Student: What is the target?

Tutor: It is the chemotaxis protein CheW from Halobacteriales, possibly just one domain of it. The site is made mostly of strands, with some loop and helical residues, and mixes acidic side chains with hydrophobic ones.

Student: Here is the target sequence: MSKSVADVQVLVFRLEDKRYCVDIAHVDEIVDREKLTQLPNSKPHVEGVMDLRGTTTTIVNPKTVLELDDSETGDRVVVFDTEGEGSTGWLIDEVSQVVSVDEEELDESVESESVHGVVRRGDDFVVWLKPSAIHA

And here is the starting design, a 73-residue minibinder: RRLVFRDRDGRVIATLPLRLVLEAAPAGYSNFRIVEFESDGRTYRAYFNRRFRFRALADEDGRIVATSRAELQ

Co-folded model of the target and the binder:
Amino acid sequence: MSKSVADVQVLVFRLEDKRYCVDIAHVDEIVDREKLTQLPNSKPHVEGVMDLRGTTTTIVNPKTVLELDDSETGDRVVVFDTEGEGSTGWLIDEVSQVVSVDEEELDESVESESVHGVVRRGDDFVVWLKPSAIHA
Amino acid sequence: RRLVFRDRDGRVIATLPLRLVLEAAPAGYSNFRIVEFESDGRTYRAYFNRRFRFRALADEDGRIVATSRAELQ
Repeated sequence: MSKSVADVQVLVFRLEDKRYCVDIAHVDEIVDREKLTQLPNSKPHVEGVMDLRGTTTTIVNPKTVLELDDSETGDRVVVFDTEGEGSTGWLIDEVSQVVSVDEEELDESVESESVHGVVRRGDDFVVWLKPSAIHA
Repeated sequence: RRLVFRDRDGRVIATLPLRLVLEAAPAGYSNFRIVEFESDGRTYRAYFNRRFRFRALADEDGRIVATSRAELQ
């Protein structure tokens, strides 16, 4: 059985003028961006590392992976709970909502390497992302 | 002791007695604790993950208006 009835909660956030979401179960915390230490020879979407309470967290820019205008980076970080690989955080522009997603609202036919599906929210669409395709 | 929710400018948005968070049973998907409460005449919904690092405050419309920056002693 895929997702159980109508109980999947997602964290909705903004990149530029578009809304995205991820399963909230993957999120460890939301913090303000602090100074990043750049890493030599890192992948293009890796912005650097940030110290969180003595733990090094790798910071990536989803805008780069999603081929959005990445000339301006956000100042909020969504930190993910990654099993055994150290912490990864995403630079986002704004944290918007926590919402419950019904199966009726989710269109999985729009799946790709980085996209799980699209969620209908009134007059808007929210793109549900696969965190593994964006992590470092 | 009270949990204080501040906006990014440091302004206090709401306060929530810590006791209510600790007494709340995990609910819903992912074992999040969700506490609905009133502060200064307004209704809020607070979300906490298992580690209490995810601390988000939503208004009546579901918009996130604060993340906790400090806990009052």

How are its mutants judged?

Tutor: Every structure is predicted, and every verdict on binding is computed from the modelled interface rather than measured. Each mutant is built on, and compared with, the best design so far, the incumbent.

Student: The first mutant carries Arg8Phe and Ser30Asn, both in binder loops. What happens?

Tutor: Predicted binding is much weaker. Binder Arg8 forms salt bridges with target Asp32 and Asp75 and rests against target Arg76, while binder Ser30 only grazes target Ala25. Phenylalanine cannot pair with carboxylates, which makes that edit the likelier culprit, but the edits come together and the mutant cannot be placed reliably on the target.

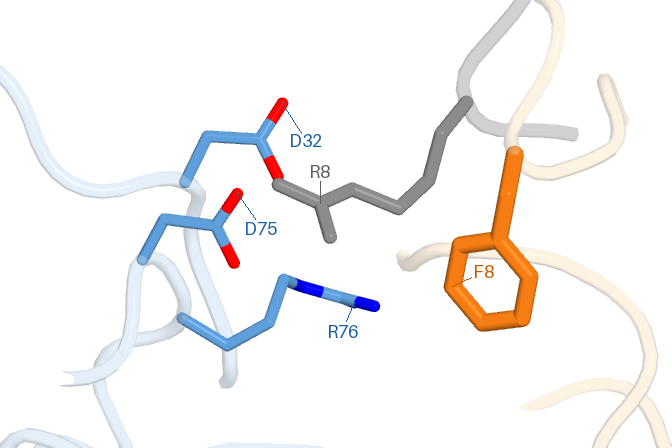
Arg8Phe near target Asp32, Asp75 and Arg76, with the mutant laid onto the earlier pose, the old side chain gray, the new one orange and target residues blue. These views use one predicted model apiece and draw its polar contacts as dashes; only those that persist from model to model count as bonds in the text.

Student: What about Gly62Gln, in another loop?

Tutor: It underperforms in silico. Binder Gly62 lightly brushes target Ser96, Gln97 and Val98. The glutamine makes a backbone hydrogen bond with Val98, but binder Arg53 stops packing against target Glu29. Glycine's flexibility may suit this loop, though the contacts do not settle that.

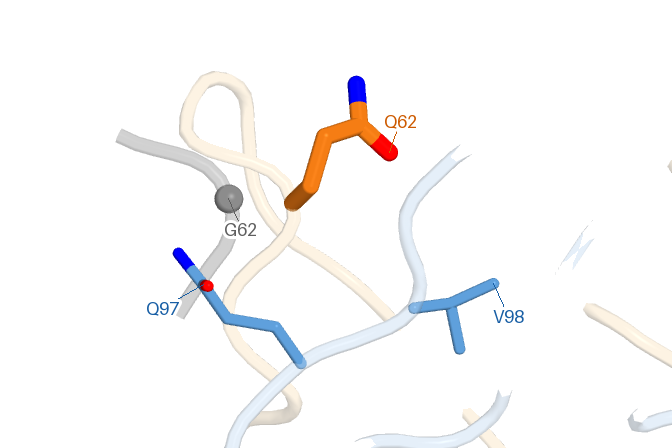
Gly62Gln beside target Gln97 and Val98.

Student: And Phe32Leu together with Tyr47Phe?

Tutor: The predicted effect is strongly negative. In the incumbent, binder loop residue Phe32 lies against target Ile24, and Tyr47, on the binder's fourth strand, against target Val98. One edit trades a ring for a smaller branched chain, and the other removes a hydroxyl. No dependable pose emerges, and this mutant cannot apportion the blame.

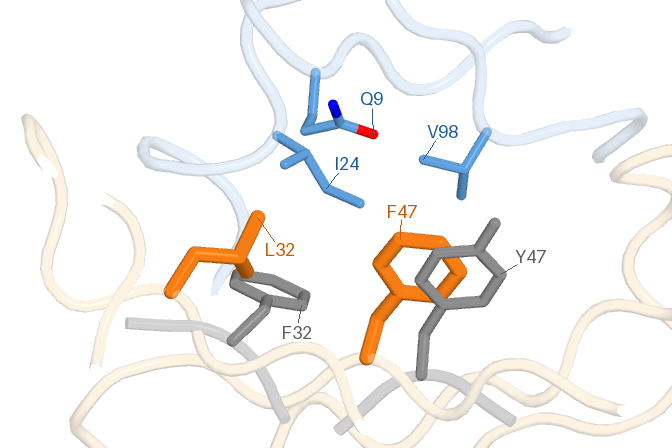
Tyr47Phe and Phe32Leu with target Gln9, Ile24 and Val98.

Student: How does Ser30Val fare?

Tutor: Predicted binding is essentially unchanged. Valine turns the serine's glancing touch on target Ala25 into real packing, but such a small hydrophobic contact apparently adds little. The incumbent keeps its serine.

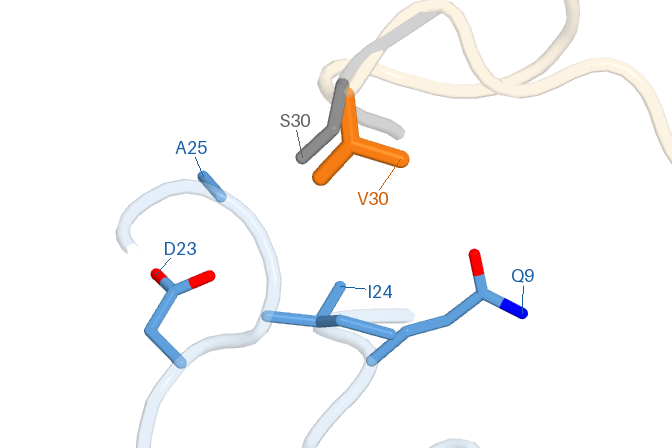
Ser30Val near target Gln9, Asp23, Ile24 and Ala25.

Student: What does Arg53Val do?

Tutor: It is predicted to impair binding. From its loop, binder Arg53 stretches along target Asp28 and Glu29 and forms a salt bridge with Asp28, despite the like charge of the target's own Arg53 nearby. Valine has neither the reach nor the charge, which probably matters here, though the mutant's placement is too uncertain to read new contacts.

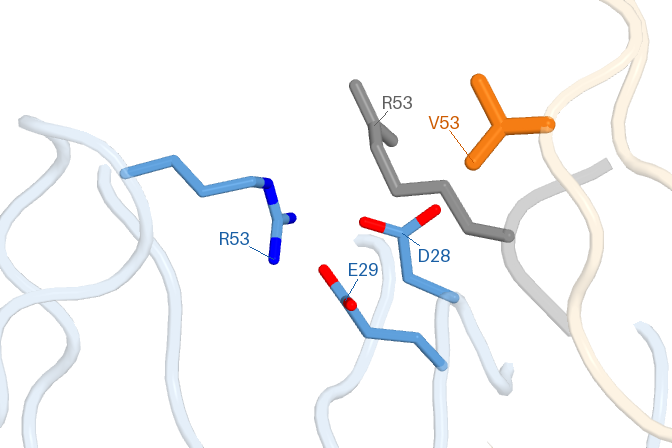
Binder Arg53Val with target Asp28, Glu29 and Arg53.

Student: And Tyr29Glu?

Tutor: Predicted binding is weaker. Binder Tyr29, a loop residue, hydrogen bonds to target Asp23. Glutamate would bring a negative charge toward that carboxylate, so repulsion is a reasonable guess, but there is no trustworthy pose to confirm it. The tyrosine stays.

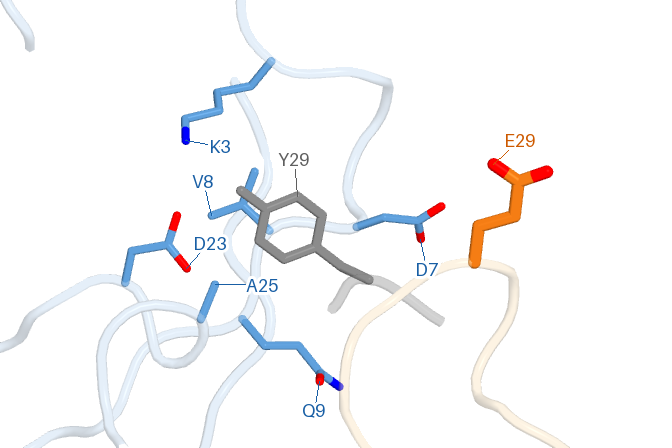
Tyr29Glu, laid onto the earlier pose, near target Asp7, Val8, Gln9 and Asp23.

Student: What about Arg8Phe by itself?

Tutor: It underperforms badly in silico, again without a reliable pose. This edit is therefore enough for a large predicted loss, with no help from Ser30Asn. An aromatic ring seems a poor substitute for a long, positive side chain facing target Asp32 and Asp75.

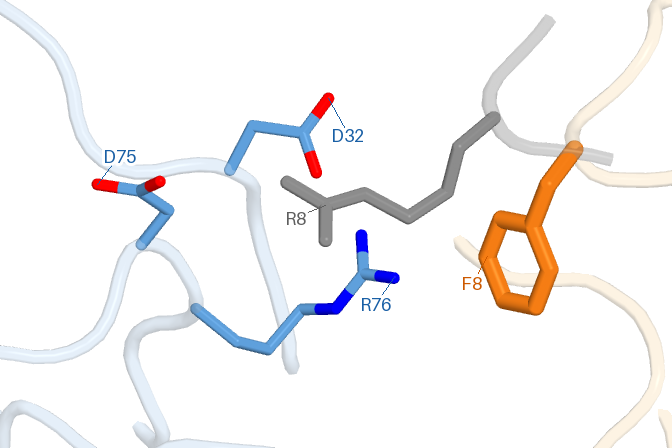
Arg8Phe with target Asp32, Asp75 and Arg76.

Student: How does Arg63Asn turn out?

Tutor: It is predicted to improve binding. Binder Arg63, in a loop, only skims target Ser96 and Gln97, whereas asparagine hydrogen bonds to Gln97. A short amide plausibly meets this polar strand more neatly than a long, mobile arginine. This mutant becomes the incumbent.

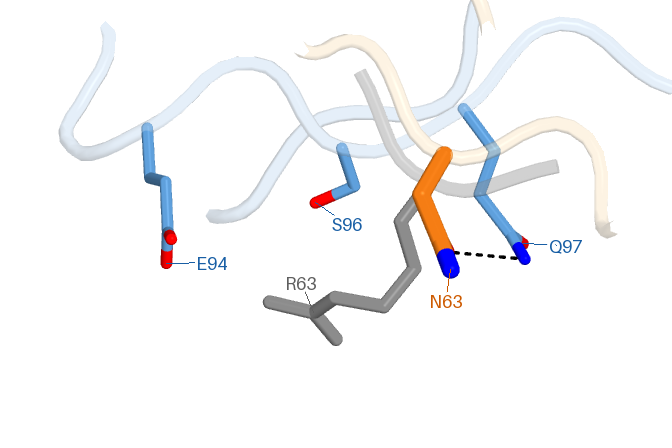
Arg63Asn beside target Glu94, Ser96 and Gln97.

Student: Building on that, what do Ser30Ala and Phe54Tyr do together?

Tutor: Their predicted effect is negative. Binder Ser30 packs against target Ala25 in this incumbent, and alanine makes no lasting contact. Binder Phe54 sits in a loop against target Ile24, Val27 and Ile30, with a backbone hydrogen bond to Asp28, while tyrosine merely grazes Asp28 and Glu29. Binder Tyr47 and Asn49 gain contacts, but Arg53 and Asp61 lose some. The added hydroxyl may fit the hydrophobic patch poorly, though neither edit is isolated.

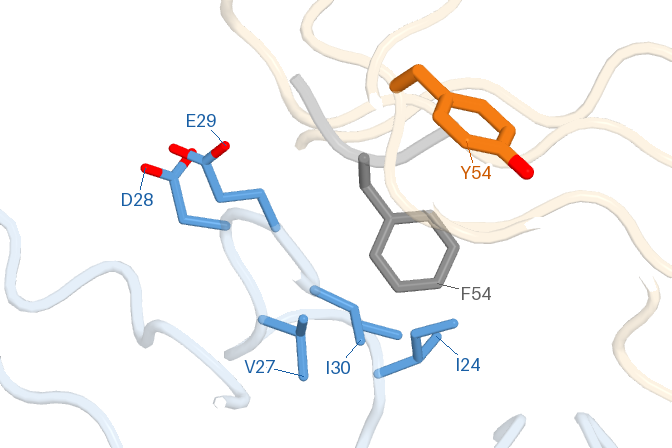
Phe54Tyr with target Ile24, Val27, Asp28, Glu29 and Ile30.

Student: And Arg53Lys with Asp61Glu?

Tutor: The pair underperforms in silico, although both edits conserve charge. Lysine keeps the salt bridge to target Asp28 but loses the arginine's packing along Asp28 and Glu29. In its loop, binder Glu61 retains the aspartate's backbone hydrogen bond to target Gln97. Binder Arg51 also loses its salt bridge to target Asp81. Arginine's broad, flat tip may matter beyond its charge, but the glutamate could share the blame.

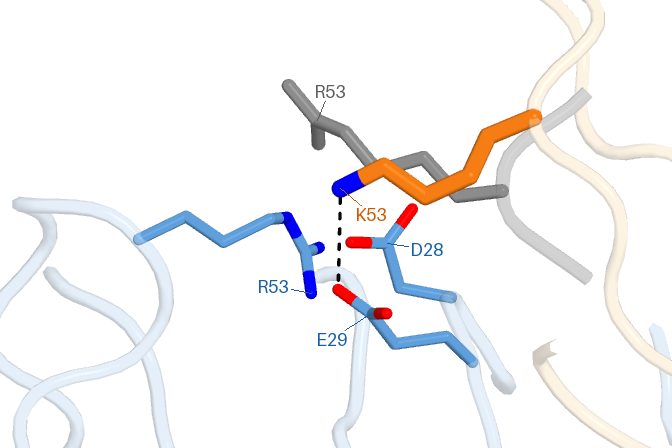
Binder Arg53Lys with target Asp28, Glu29 and Arg53.

Student: What happens with Tyr47Phe alone?

Tutor: Predicted binding is weaker. Either ring packs against target Val98, so the contacts do not explain the loss. The hydroxyl is the only chemical difference, and it may serve the nearby polar groups or the binder's own fold. Tyr47 is retained.

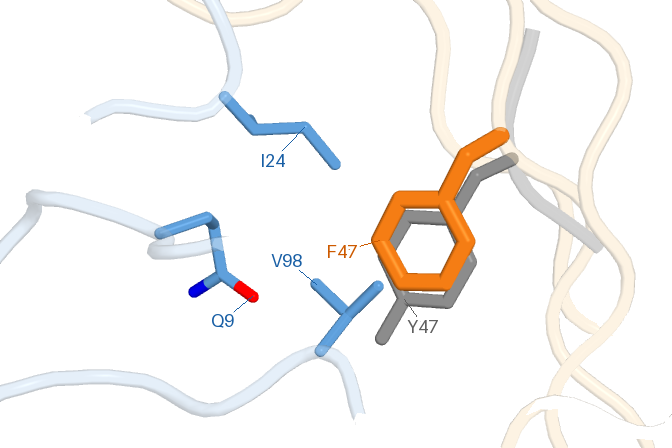
Tyr47Phe near target Gln9, Ile24 and Val98.

Student: What about Arg55Leu, on the binder's fifth strand?

Tutor: It outperforms the incumbent in silico and replaces it. The arginine has no persistent target contact, while leucine settles against target Ile24, Val27 and Asp28. Binder Phe54 gives up Ile24 and Val27, and Ser30 leaves target Ala25. Meanwhile, binder Tyr47 reaches Ile24 and Asn49 hydrogen bonds to Asp28. The gain probably comes from position 55 covering the hydrophobic patch, along with this rearrangement.

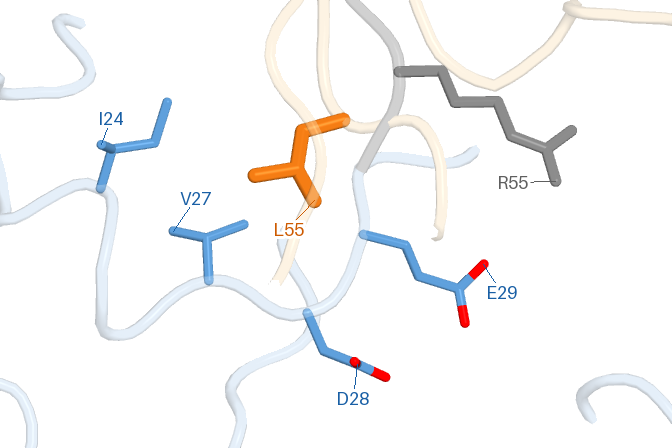
Arg55Leu with target Ile24, Val27, Asp28 and Glu29.

Student: Then Tyr29Val with Leu55Lys?

Tutor: The predicted effect is neutral. Valine gives up the tyrosine's contacts with target Val8 and Asp23. Lysine still packs against target Ile24 and Val27, presumably through its hydrocarbon stem, and hydrogen bonds to their backbone. Elsewhere, binder Arg50 gains a salt bridge to target Glu83 as Arg51 loses its own to Asp28. Gains and losses may cancel, but position 55 seems able to take a charge if the packing survives. Neither edit is kept.

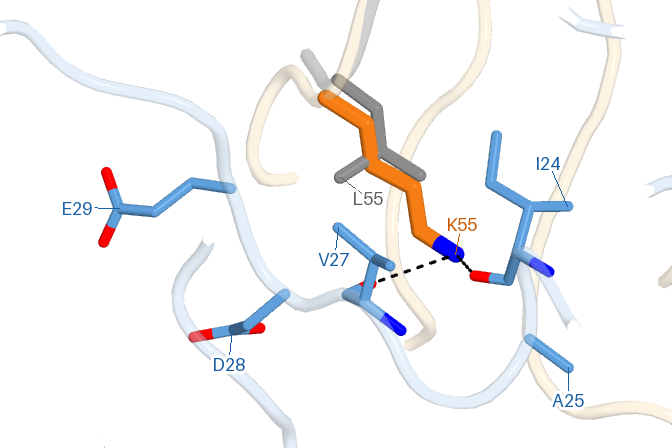
Leu55Lys with target Ile24, Ala25, Val27, Asp28 and Glu29.

Student: How does Ile64Leu compare?

Tutor: It performs about the same in silico, so isoleucine stays. Either residue in this binder loop packs along target Val95 through Val98 and makes a backbone hydrogen bond with Ser96. Binder Leu55 gains contact with target Glu29, while Arg8 loses its salt bridges. Those particular pairings may thus be less essential than Arg8Phe suggests.

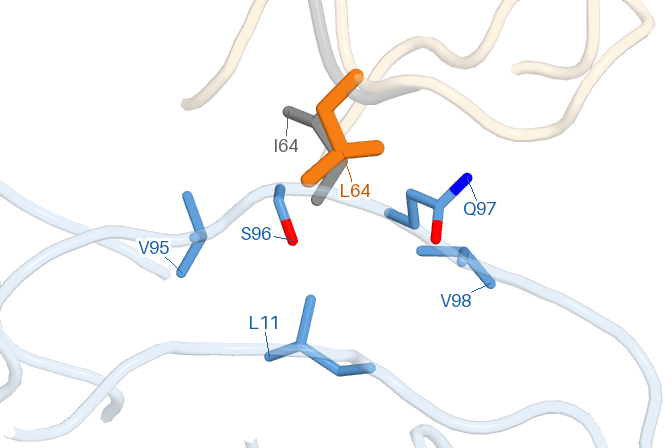
Ile64Leu beside target Leu11, Val95, Ser96, Gln97 and Val98.

Student: And Leu72Pro, on the binder's sixth strand?

Tutor: It is predicted to impair binding. Neither residue makes sustained contact with the target, so the effect is presumably indirect: proline lacks a backbone NH and can distort a strand. Binder Arg8 loses its salt bridge to target Asp75, and Leu55 shifts from target Asp28 toward Glu29 and Ile30.

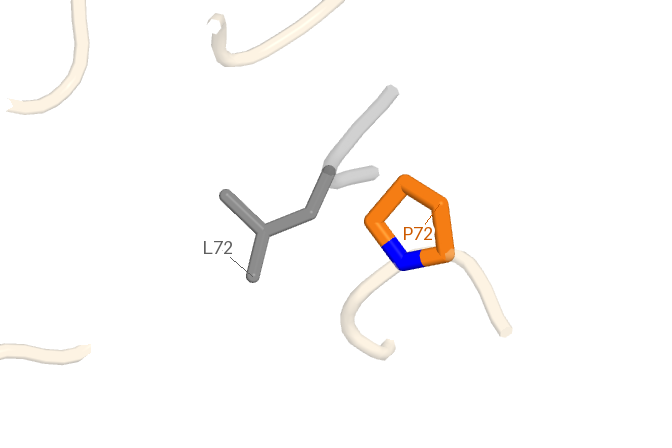
Leu72Pro, with the old binder laid onto the new pose and no target residue close enough to draw.

Student: What do Asn31Asp and Phe32Leu do together?

Tutor: Predicted binding is stronger, making this the incumbent. Binder position 31, in a loop, has no regular target contact before or after. Phe32 packs against target Gln9, Ile24 and Ala25, and leucine keeps Gln9 and Ile24. Binder Tyr47 gains packing on Gln9, and Arg53 on target Asp28. A smaller residue may let its neighbours settle closer, or the aspartate may shape the loop; neither can claim the credit alone. Phe32Leu also appears in the earlier, much poorer mutant with Tyr47Phe, so its context seems to matter.

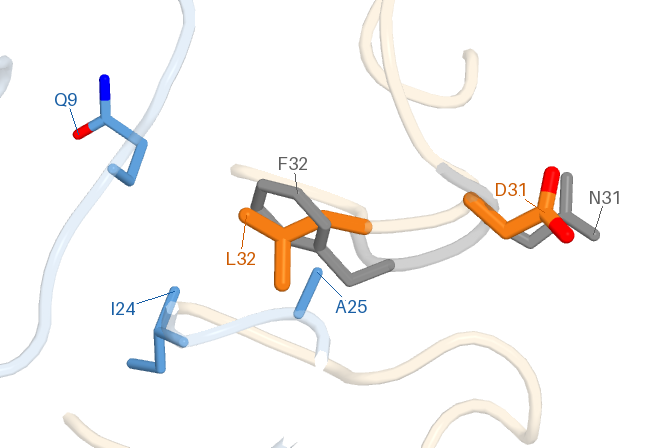
Phe32Leu and Asn31Asp near target Gln9, Ile24 and Ala25.

Student: What if that position then changes by Leu32Pro?

Tutor: Predicted binding holds level. Proline packs against target Ala25 instead of Gln9 and Ile24. Binder Tyr29 trades target Val8 and Gln9 for a hydrogen bond to Asp81, Tyr47 leaves Gln9, and Asn49 and Leu55 pick up packing on target Asp28 and Glu29, respectively. The interface appears to adjust at no net cost, and leucine remains.

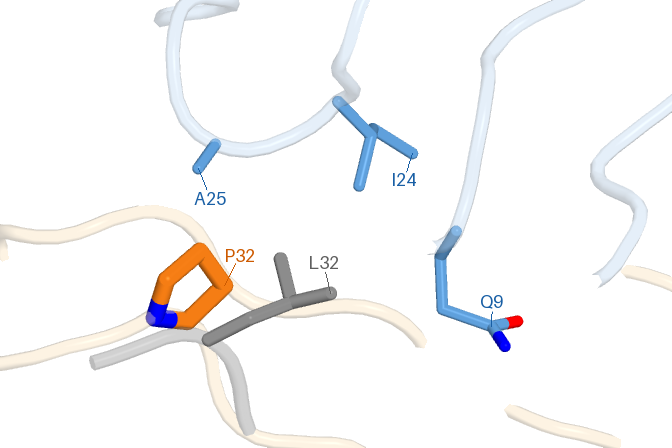
Leu32Pro with target Gln9, Ile24 and Ala25.

Student: And Tyr29Phe with Arg50Thr?

Tutor: The predicted effect is negative. Binder Tyr29 packs against target Val8 and hydrogen bonds to the backbone of Gln9, while loop residue Arg50 forms salt bridges with target Asp81 and Glu83. Neither replacement stays in touch with the target. Since an earlier mutant tolerates losing the tyrosine, the missing charge is the stronger suspect, though that remains an inference.

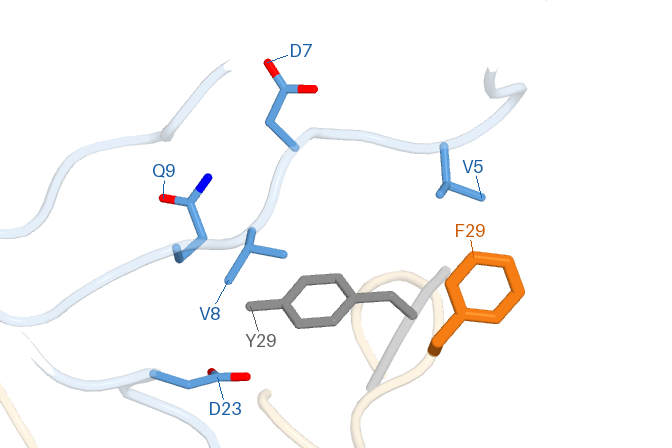
Tyr29Phe near target Val5, Asp7, Val8, Gln9 and Asp23.

Student: Which design is best overall?

Tutor: The one carrying Arg63Asn, Arg55Leu, Asn31Asp and Phe32Leu. Its predicted binding is much stronger than the starting design's, and its interface is modelled with confidence.

Its sequence is: RRLVFRDRDGRVIATLPLRLVLEAAPAGYSDLRIVEFESDGRTYRAYFNRRFRFLALADEDGNIVATSRAELQ

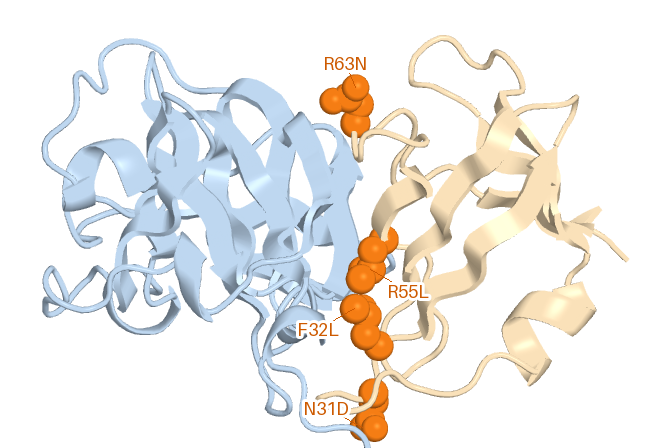
The whole final complex, with the target pale blue, the binder pale orange and side chains that differ from the start as orange spheres.

Student: So what does this target want from a binder?

Tutor: The predictions favor hydrophobic packing surrounded by positive charge. Binder arginines at 8, 50, 51, 53 and 69 meet target Asp28, Glu29, Asp32, Asp75, Asp81 and Glu83, with direct support from single edits at 8 and 53. Binder position 55 needs a side chain that packs on target Ile24 and Val27, as leucine does. Near target Gln9, the favored combination is binder Tyr47, hydroxyl included, with Leu32 and its neighbour Asp31. Along target Val95 through Val98, the predictions favor glycine at binder position 62, a short amide at 63, and isoleucine or leucine at 64.

They argue against swapping Arg8 for phenylalanine or Arg53 for valine, placing glutamate at binder position 29, or putting proline in the strand at 72. Tyrosine at 54 and lysine at 53 also look unfavorable, though each appears only alongside another edit.